# Designing a minibinder for a LuxR-like autoinducer-binding domain

The target is the transcription factor LuxR-like autoinducer-binding domain-containing protein from Alphaproteobacteria.

Target sequence: MGGQNDISTLLARLHAANPSGFAIALHIRFTSPRYLLQSYSKEWIDLYSRNGLVLQDPTVHWGFANTGTVRWSELRSQDEHGVMTLAAEHGKRFGVCVAIMEDGSRSIASFTRPDRELTDDEIAACEADLRNLHRLTQGVETFSPSVHATLKQMSIYLTHG

Starting binder: NDDDDEDIERIYFLNYLNLFFFFSKERIKEILKKGGGSSSARRKIRELKKIFKKEFDELVEEFEEEFGDDDDTLEKIIKDFDEFLNQ

The two are predicted to dock like this:
Amino acid sequence: MGGQNDISTLLARLHAANPSGFAIALHIRFTSPRYLLQSYSKEWIDLYSRNGLVLQDPTVHWGFANTGTVRWSELRSQDEHGVMTLAAEHGKRFGVCVAIMEDGSRSIASFTRPDRELTDDEIAACEADLRNLHRLTQGVETFSPSVHATLKQMSIYLTHG
Amino acid sequence: NDDDDEDIERIYFLNYLNLFFFFSKERIKEILKKGGGSSSARRKIRELKKIFKKEFDELVEEFEEEFGDDDDTLEKIIKDFDEFLNQ
């Protein structure tokens, strides 16, 4: 019964609702997020990292430059290097990008599914959950090293979901 | 499988390094758009590149301590990042 249980429950719910997985970058400072949480398959994150796909990923560019939500289908015209096409081949055919800026800190995420577009209600739930994660992980100096390691372990563990 | 878990942790860290690279490029772009070719913008970029290099090297050292120094993807990221800094 604490912040850790709330985060764990929230991530499990997000994964269940978005079965092709998610990527969440929390509290992006100048050059890095404080937390990176991924539930994508090992196959996908391996391919993504080996080829530096983030550098050409329209969903990441959108999340860096905007706030709010956008369906992945609205970004496909910006997919000049085929990153989203490749993601679709790995089961990420539909998704939503969410970006928030709250208390001077930016967090961004994508949530994906293989089968259909997310509904407006589902998108609103994703945005609410990102905002909750953002707030629950603010004030990092109050977290013990074991909570920090647990957050990393949870994101790794969900990769096999 | 323990091998799969270690691979996932290594891949996670490589993705983190790629994000650092992405954000470093975006911060330089912001300065260039705002200041163009001015001497003030060039000074800011030189100072930032020093900071980026230091922070990047610290992340690479952390990777190597945990996973070793023979990862082909890491070598490519290092090379590409150094090329970016030398522009």

All structures and binding effects here are computed predictions, not experimental measurements.

## The central stretch of helix 1

Problem: What does L19E, in the binder's first helix, do to the starting design?

Solution: Predicted affinity is far lower. L19 rests against target L36, whereas glutamate meets P33 instead, and binder N15 and F22 lose contacts with target S49 and F64, respectively. Burying a charge among nonpolar groups is probably costly. The starting design remains the reference.

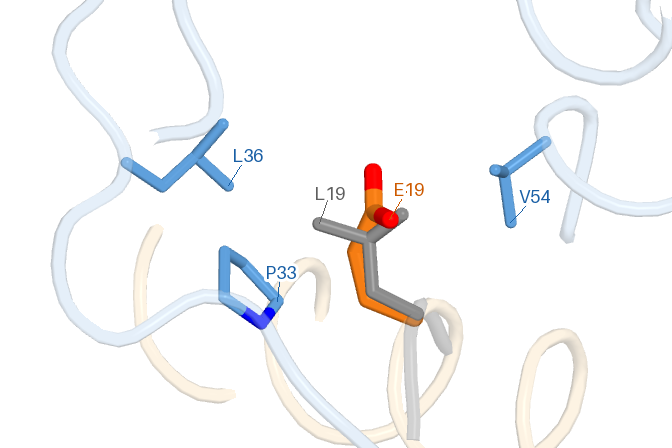
L19E near target P33, L36 and V54, with the old side chain gray, the new one orange and target residues blue. Each close-up shows one of several predicted models, with close polar atoms joined by dashes; some don't hold up in repeat predictions, and the text doesn't count them.

Problem: How does E26N, further along this helix, compare?

Solution: The modelled interface is about as good. Both side chains lie against target F64, suggesting that this contact needs no negative charge. The reference stays.

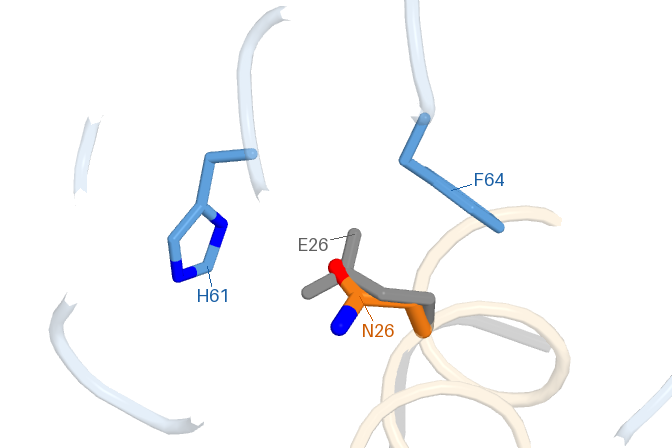
E26N beside target H61 and F64.

Problem: What happens when Y12G and L19M come together?

Solution: Predicted affinity hardly changes, and neither is kept. Glycine gives up Y12's packing and hydrogen bond at target L36, while methionine trades L36 for target P33 and V54. Unlike glutamate, it keeps position 19 hydrophobic, though one replacement could be masking the other's effect.

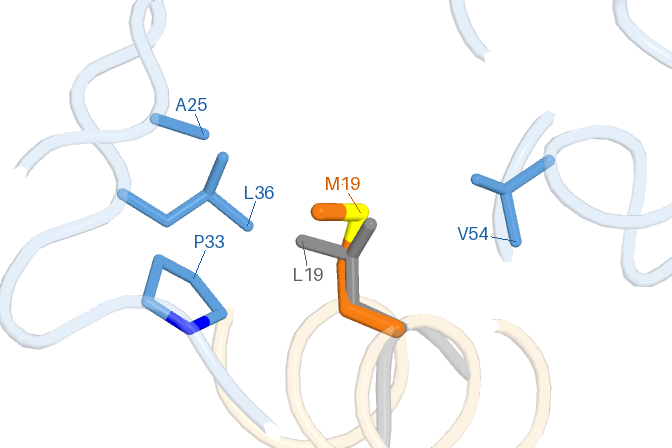
L19M with target A25, P33, L36 and V54.

Problem: How does a mutant carrying N15P and R27E fare?

Solution: The modelled interface deteriorates sharply, and the binder cannot be placed reliably. In the reference, N15 hydrogen-bonds to the backbone of target S49, and R27 to that of target F30. Proline can disrupt a helix and glutamate reverses a charge, so either could contribute. Both are discarded.

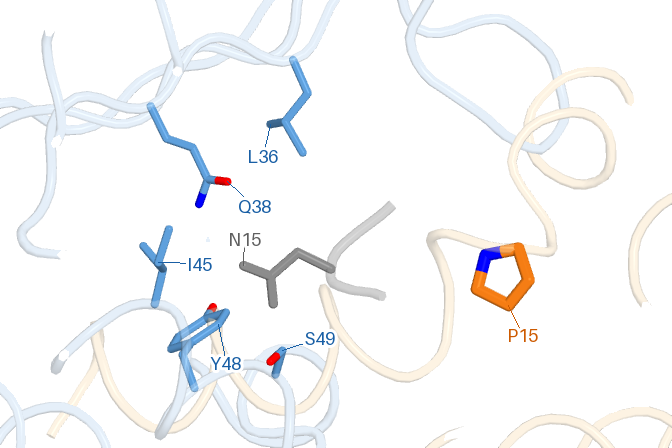
N15P, overlaid on the earlier design's pose, with target L36, Q38, I45, Y48 and S49.

Problem: What comes of the larger aromatics in L14F and Y16W?

Solution: Predicted binding is essentially unchanged, so the reference stands. Position 14 only grazes target S49 with either side chain. Tryptophan loses Y16's hydrogen bonds to target S32 and P33 but still covers both and reaches L36, perhaps compensating.

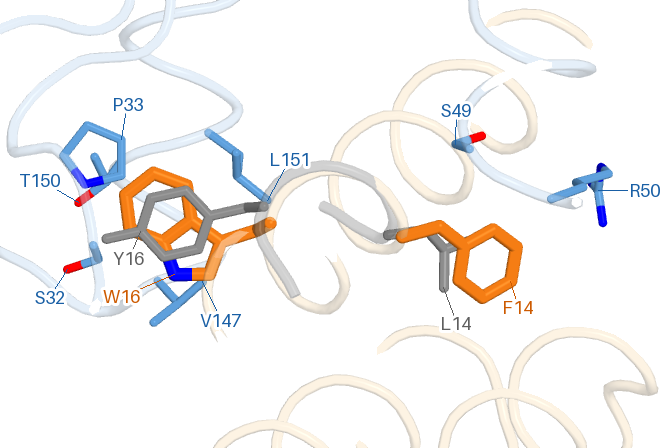
Y16W and L14F with target S32, P33, S49, R50, V147, T150 and L151.

## The face toward target L55, H61 and F64

Problem: What is the effect of F21Y?

Solution: Predicted affinity stays level. Either ring sits against target L55, and the added hydroxyl finds no steady partner on the target. F21 is retained.

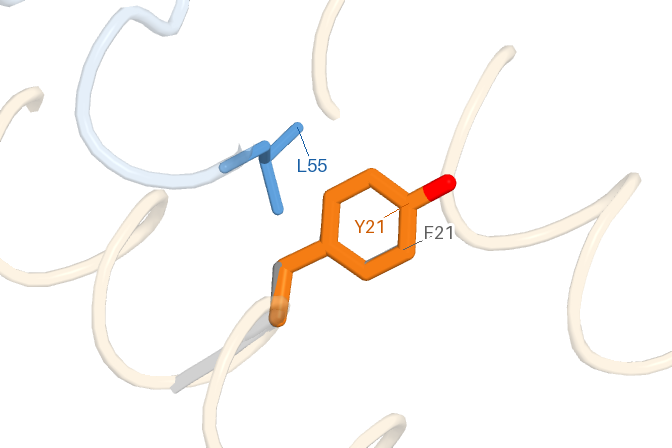
F21Y beside target L55.

Problem: How does E26M compare with the reference?

Solution: The modelled interface improves. Methionine keeps the contact with target F64 and adds H61, while binder Y12 shifts its hydrogen bond from the backbone of target L36 to that of Q38. A flexible, nonpolar chain plausibly suits these rings better than glutamate or asparagine. This mutant becomes the reference.

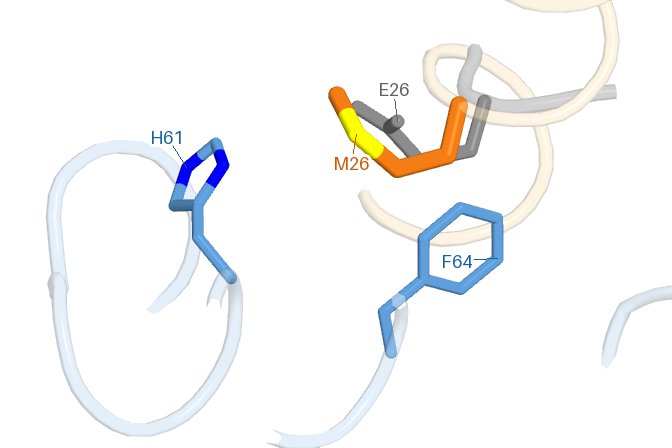
E26M beside target H61 and F64.

## The target loop from F30 to P33 and its surroundings

Problem: What follows from Y16F together with T73Q, in the binder's third helix?

Solution: The pair is predicted to weaken binding and is dropped. Phenylalanine still covers target S32 and P33 but cannot hydrogen-bond to them, and unlike tryptophan it adds no contact. Position 73 touches target R50 either way. The missing hydroxyl is a plausible cause, but it is not tested alone.

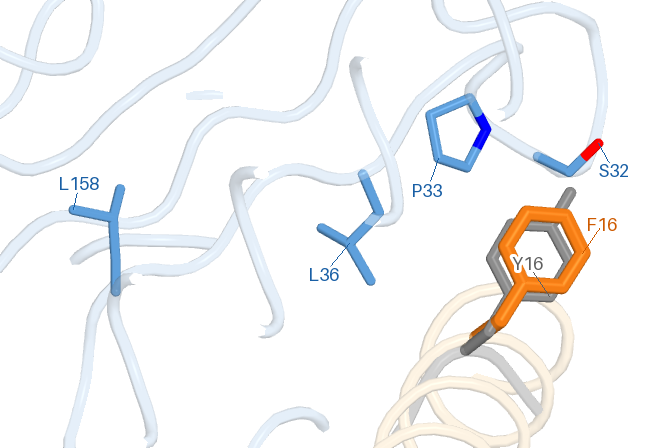
Y16F with target S32, P33, L36 and L158.

Problem: What does F52W do in the binder's second helix?

Solution: Predicted affinity is lower. F52 contacts target F30 and T31, whereas tryptophan keeps only T31. The bulkier ring seems to fit this loop less well, and F52 stays.

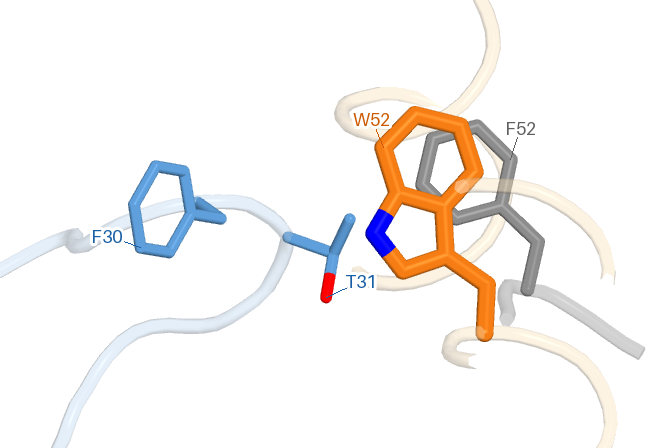
F52W beside target F30 and T31.

Problem: How does L48K, one turn away, fare?

Solution: The modelled interface holds steady. Lysine lies against target F30 as leucine does, probably using the hydrocarbon part of its chain. The reference is unchanged.

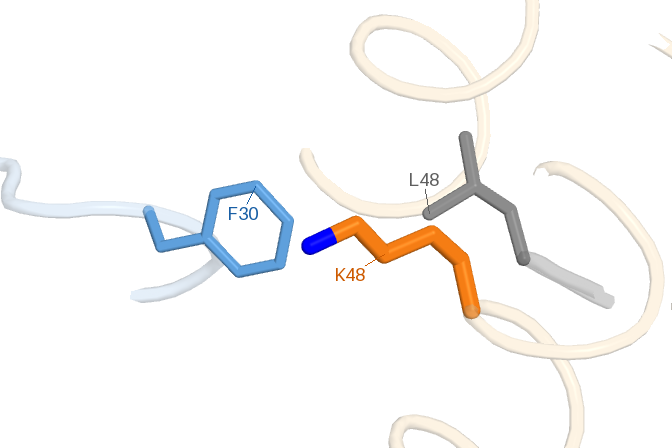
L48K beside target F30.

Problem: What happens when E62D accompanies F52W?

Solution: This mutant is predicted to weaken binding and is set aside. Tryptophan again loses target F30, while neither acid at binder position 62 makes lasting contact with the target. The result matches F52W alone, which is probably responsible.

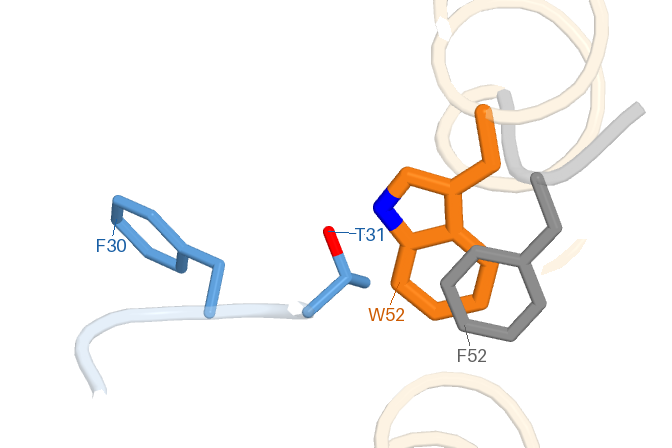
F52W, in the mutant also carrying E62D, beside target F30 and T31.

Problem: What does E30D do in the binder's first helix?

Solution: Predicted affinity is much the same. Glutamate leans on target F64 and the shorter aspartate scarcely reaches it, suggesting that this contact contributes little. The reference keeps E30.

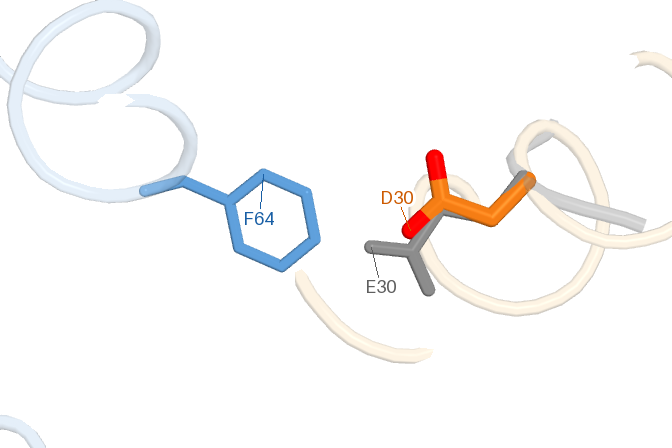
E30D beside target F64.

Problem: How do R27E and E62N fare together?

Solution: The modelled interface deteriorates, and neither is kept. R27 lies against target F30 and F64 and hydrogen-bonds to the F30 backbone, whereas glutamate merely brushes F30. Binder position 62 still makes no steady contact, so losing arginine's reach and hydrogen-bond donors is the likelier cause, though it is not isolated.

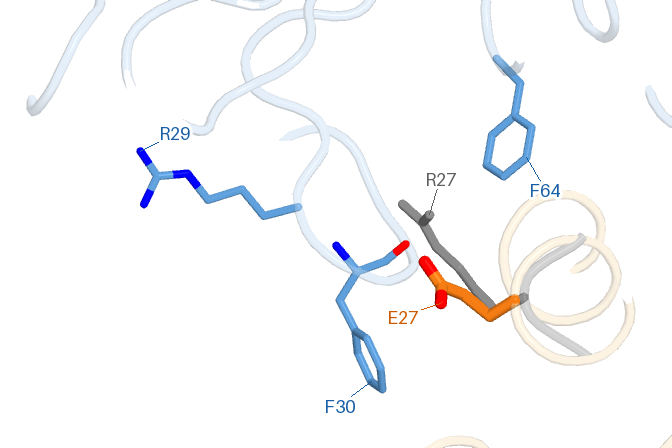
R27E with target R29, F30 and F64.

## The early turns of helix 1

Problem: What is the effect of N15M?

Solution: Predicted binding neither strengthens nor weakens appreciably. In the current reference, N15 hydrogen-bonds to target Q38 and touches S49. Methionine forgoes that bond but nestles against target L36, Y48 and S49, apparently an even trade. N15 stays.

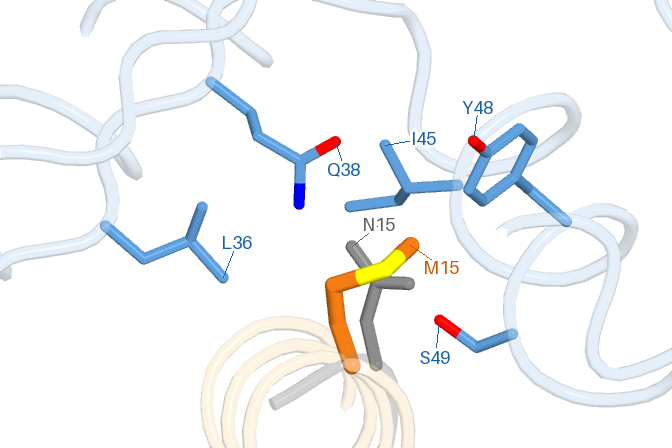
N15M with target L36, Q38, I45, Y48 and S49.

Problem: What comes of combining D5L and Y12Q?

Solution: Predicted affinity is higher, and this mutant becomes the reference. D5 has no steady target partner, whereas leucine meets target I156. Y12 hydrogen-bonds to the backbone of target Q38 and touches Q38, I45, S155 and I156; the slimmer glutamine instead bonds to the L36 backbone. Binder N15 also gains a hydrogen bond to the backbone of target I45. New hydrophobic packing and rearranged polar contacts may both help, but neither replacement can be credited alone.

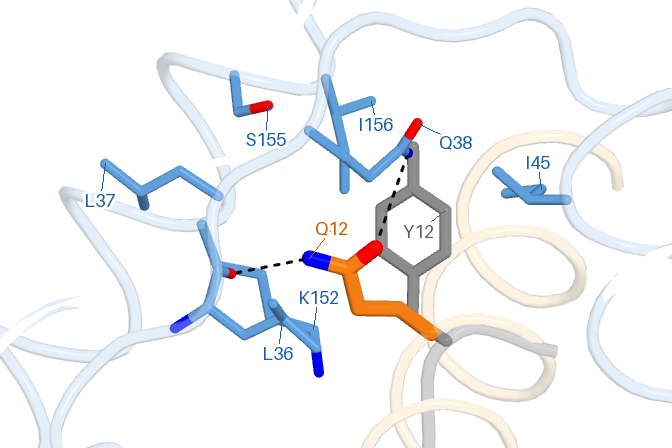
Y12Q with target L36, L37, Q38, I45, K152, S155 and I156.

## What this target wants from a binder

The best design overall carries D5L, Y12Q and E26M. Its interface is modelled with confidence, and its predicted affinity is far higher than that of the starting design.

Final binder: NDDDLEDIERIQFLNYLNLFFFFSKMRIKEILKKGGGSSSARRKIRELKKIFKKEFDELVEEFEEEFGDDDDTLEKIIKDFDEFLNQ

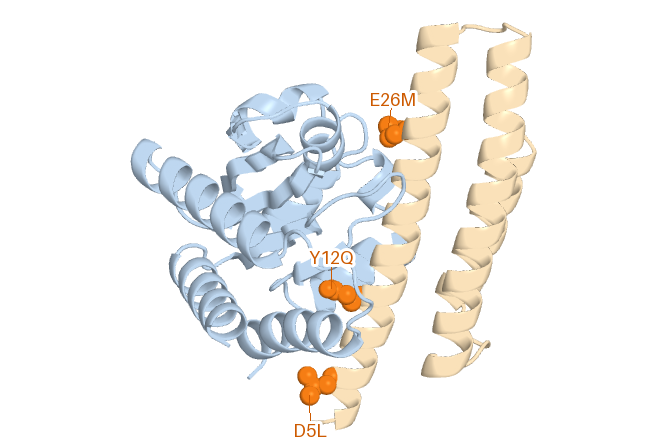
The final complex, with the target pale blue, the binder pale orange and side chains that differ from the start as orange spheres.

The predictions favor an intact first helix carrying most of the interface. Near its start, binder D4 and D7 form salt bridges with target K42, flanked by hydrophobic I8 and I11. Further along, binder F20 to F23 cover target I28, T31, L55, V60, H61 and F64. Of these positions only 21 is varied, so the roles of the others rest on modelled contacts alone.

Among the tested binder positions, the predictions favor a hydrophobic side chain at 19, methionine at 26 against target H61 and F64, and arginine at 27 and phenylalanine at 52 around target F30. Leucine at 5 and glutamine at 12 are favored as a pair. Position 16 appears to suit tyrosine's hydrogen bonds or tryptophan's broader packing, while 15 accepts asparagine or methionine. Positions 14, 21, 30 and 48 tolerate the replacements tried.

The predictions argue against glutamate at binder position 19 and tryptophan at 52. On the less certain evidence of paired replacements, they also disfavor proline at 15, phenylalanine at 16 and glutamate at 27.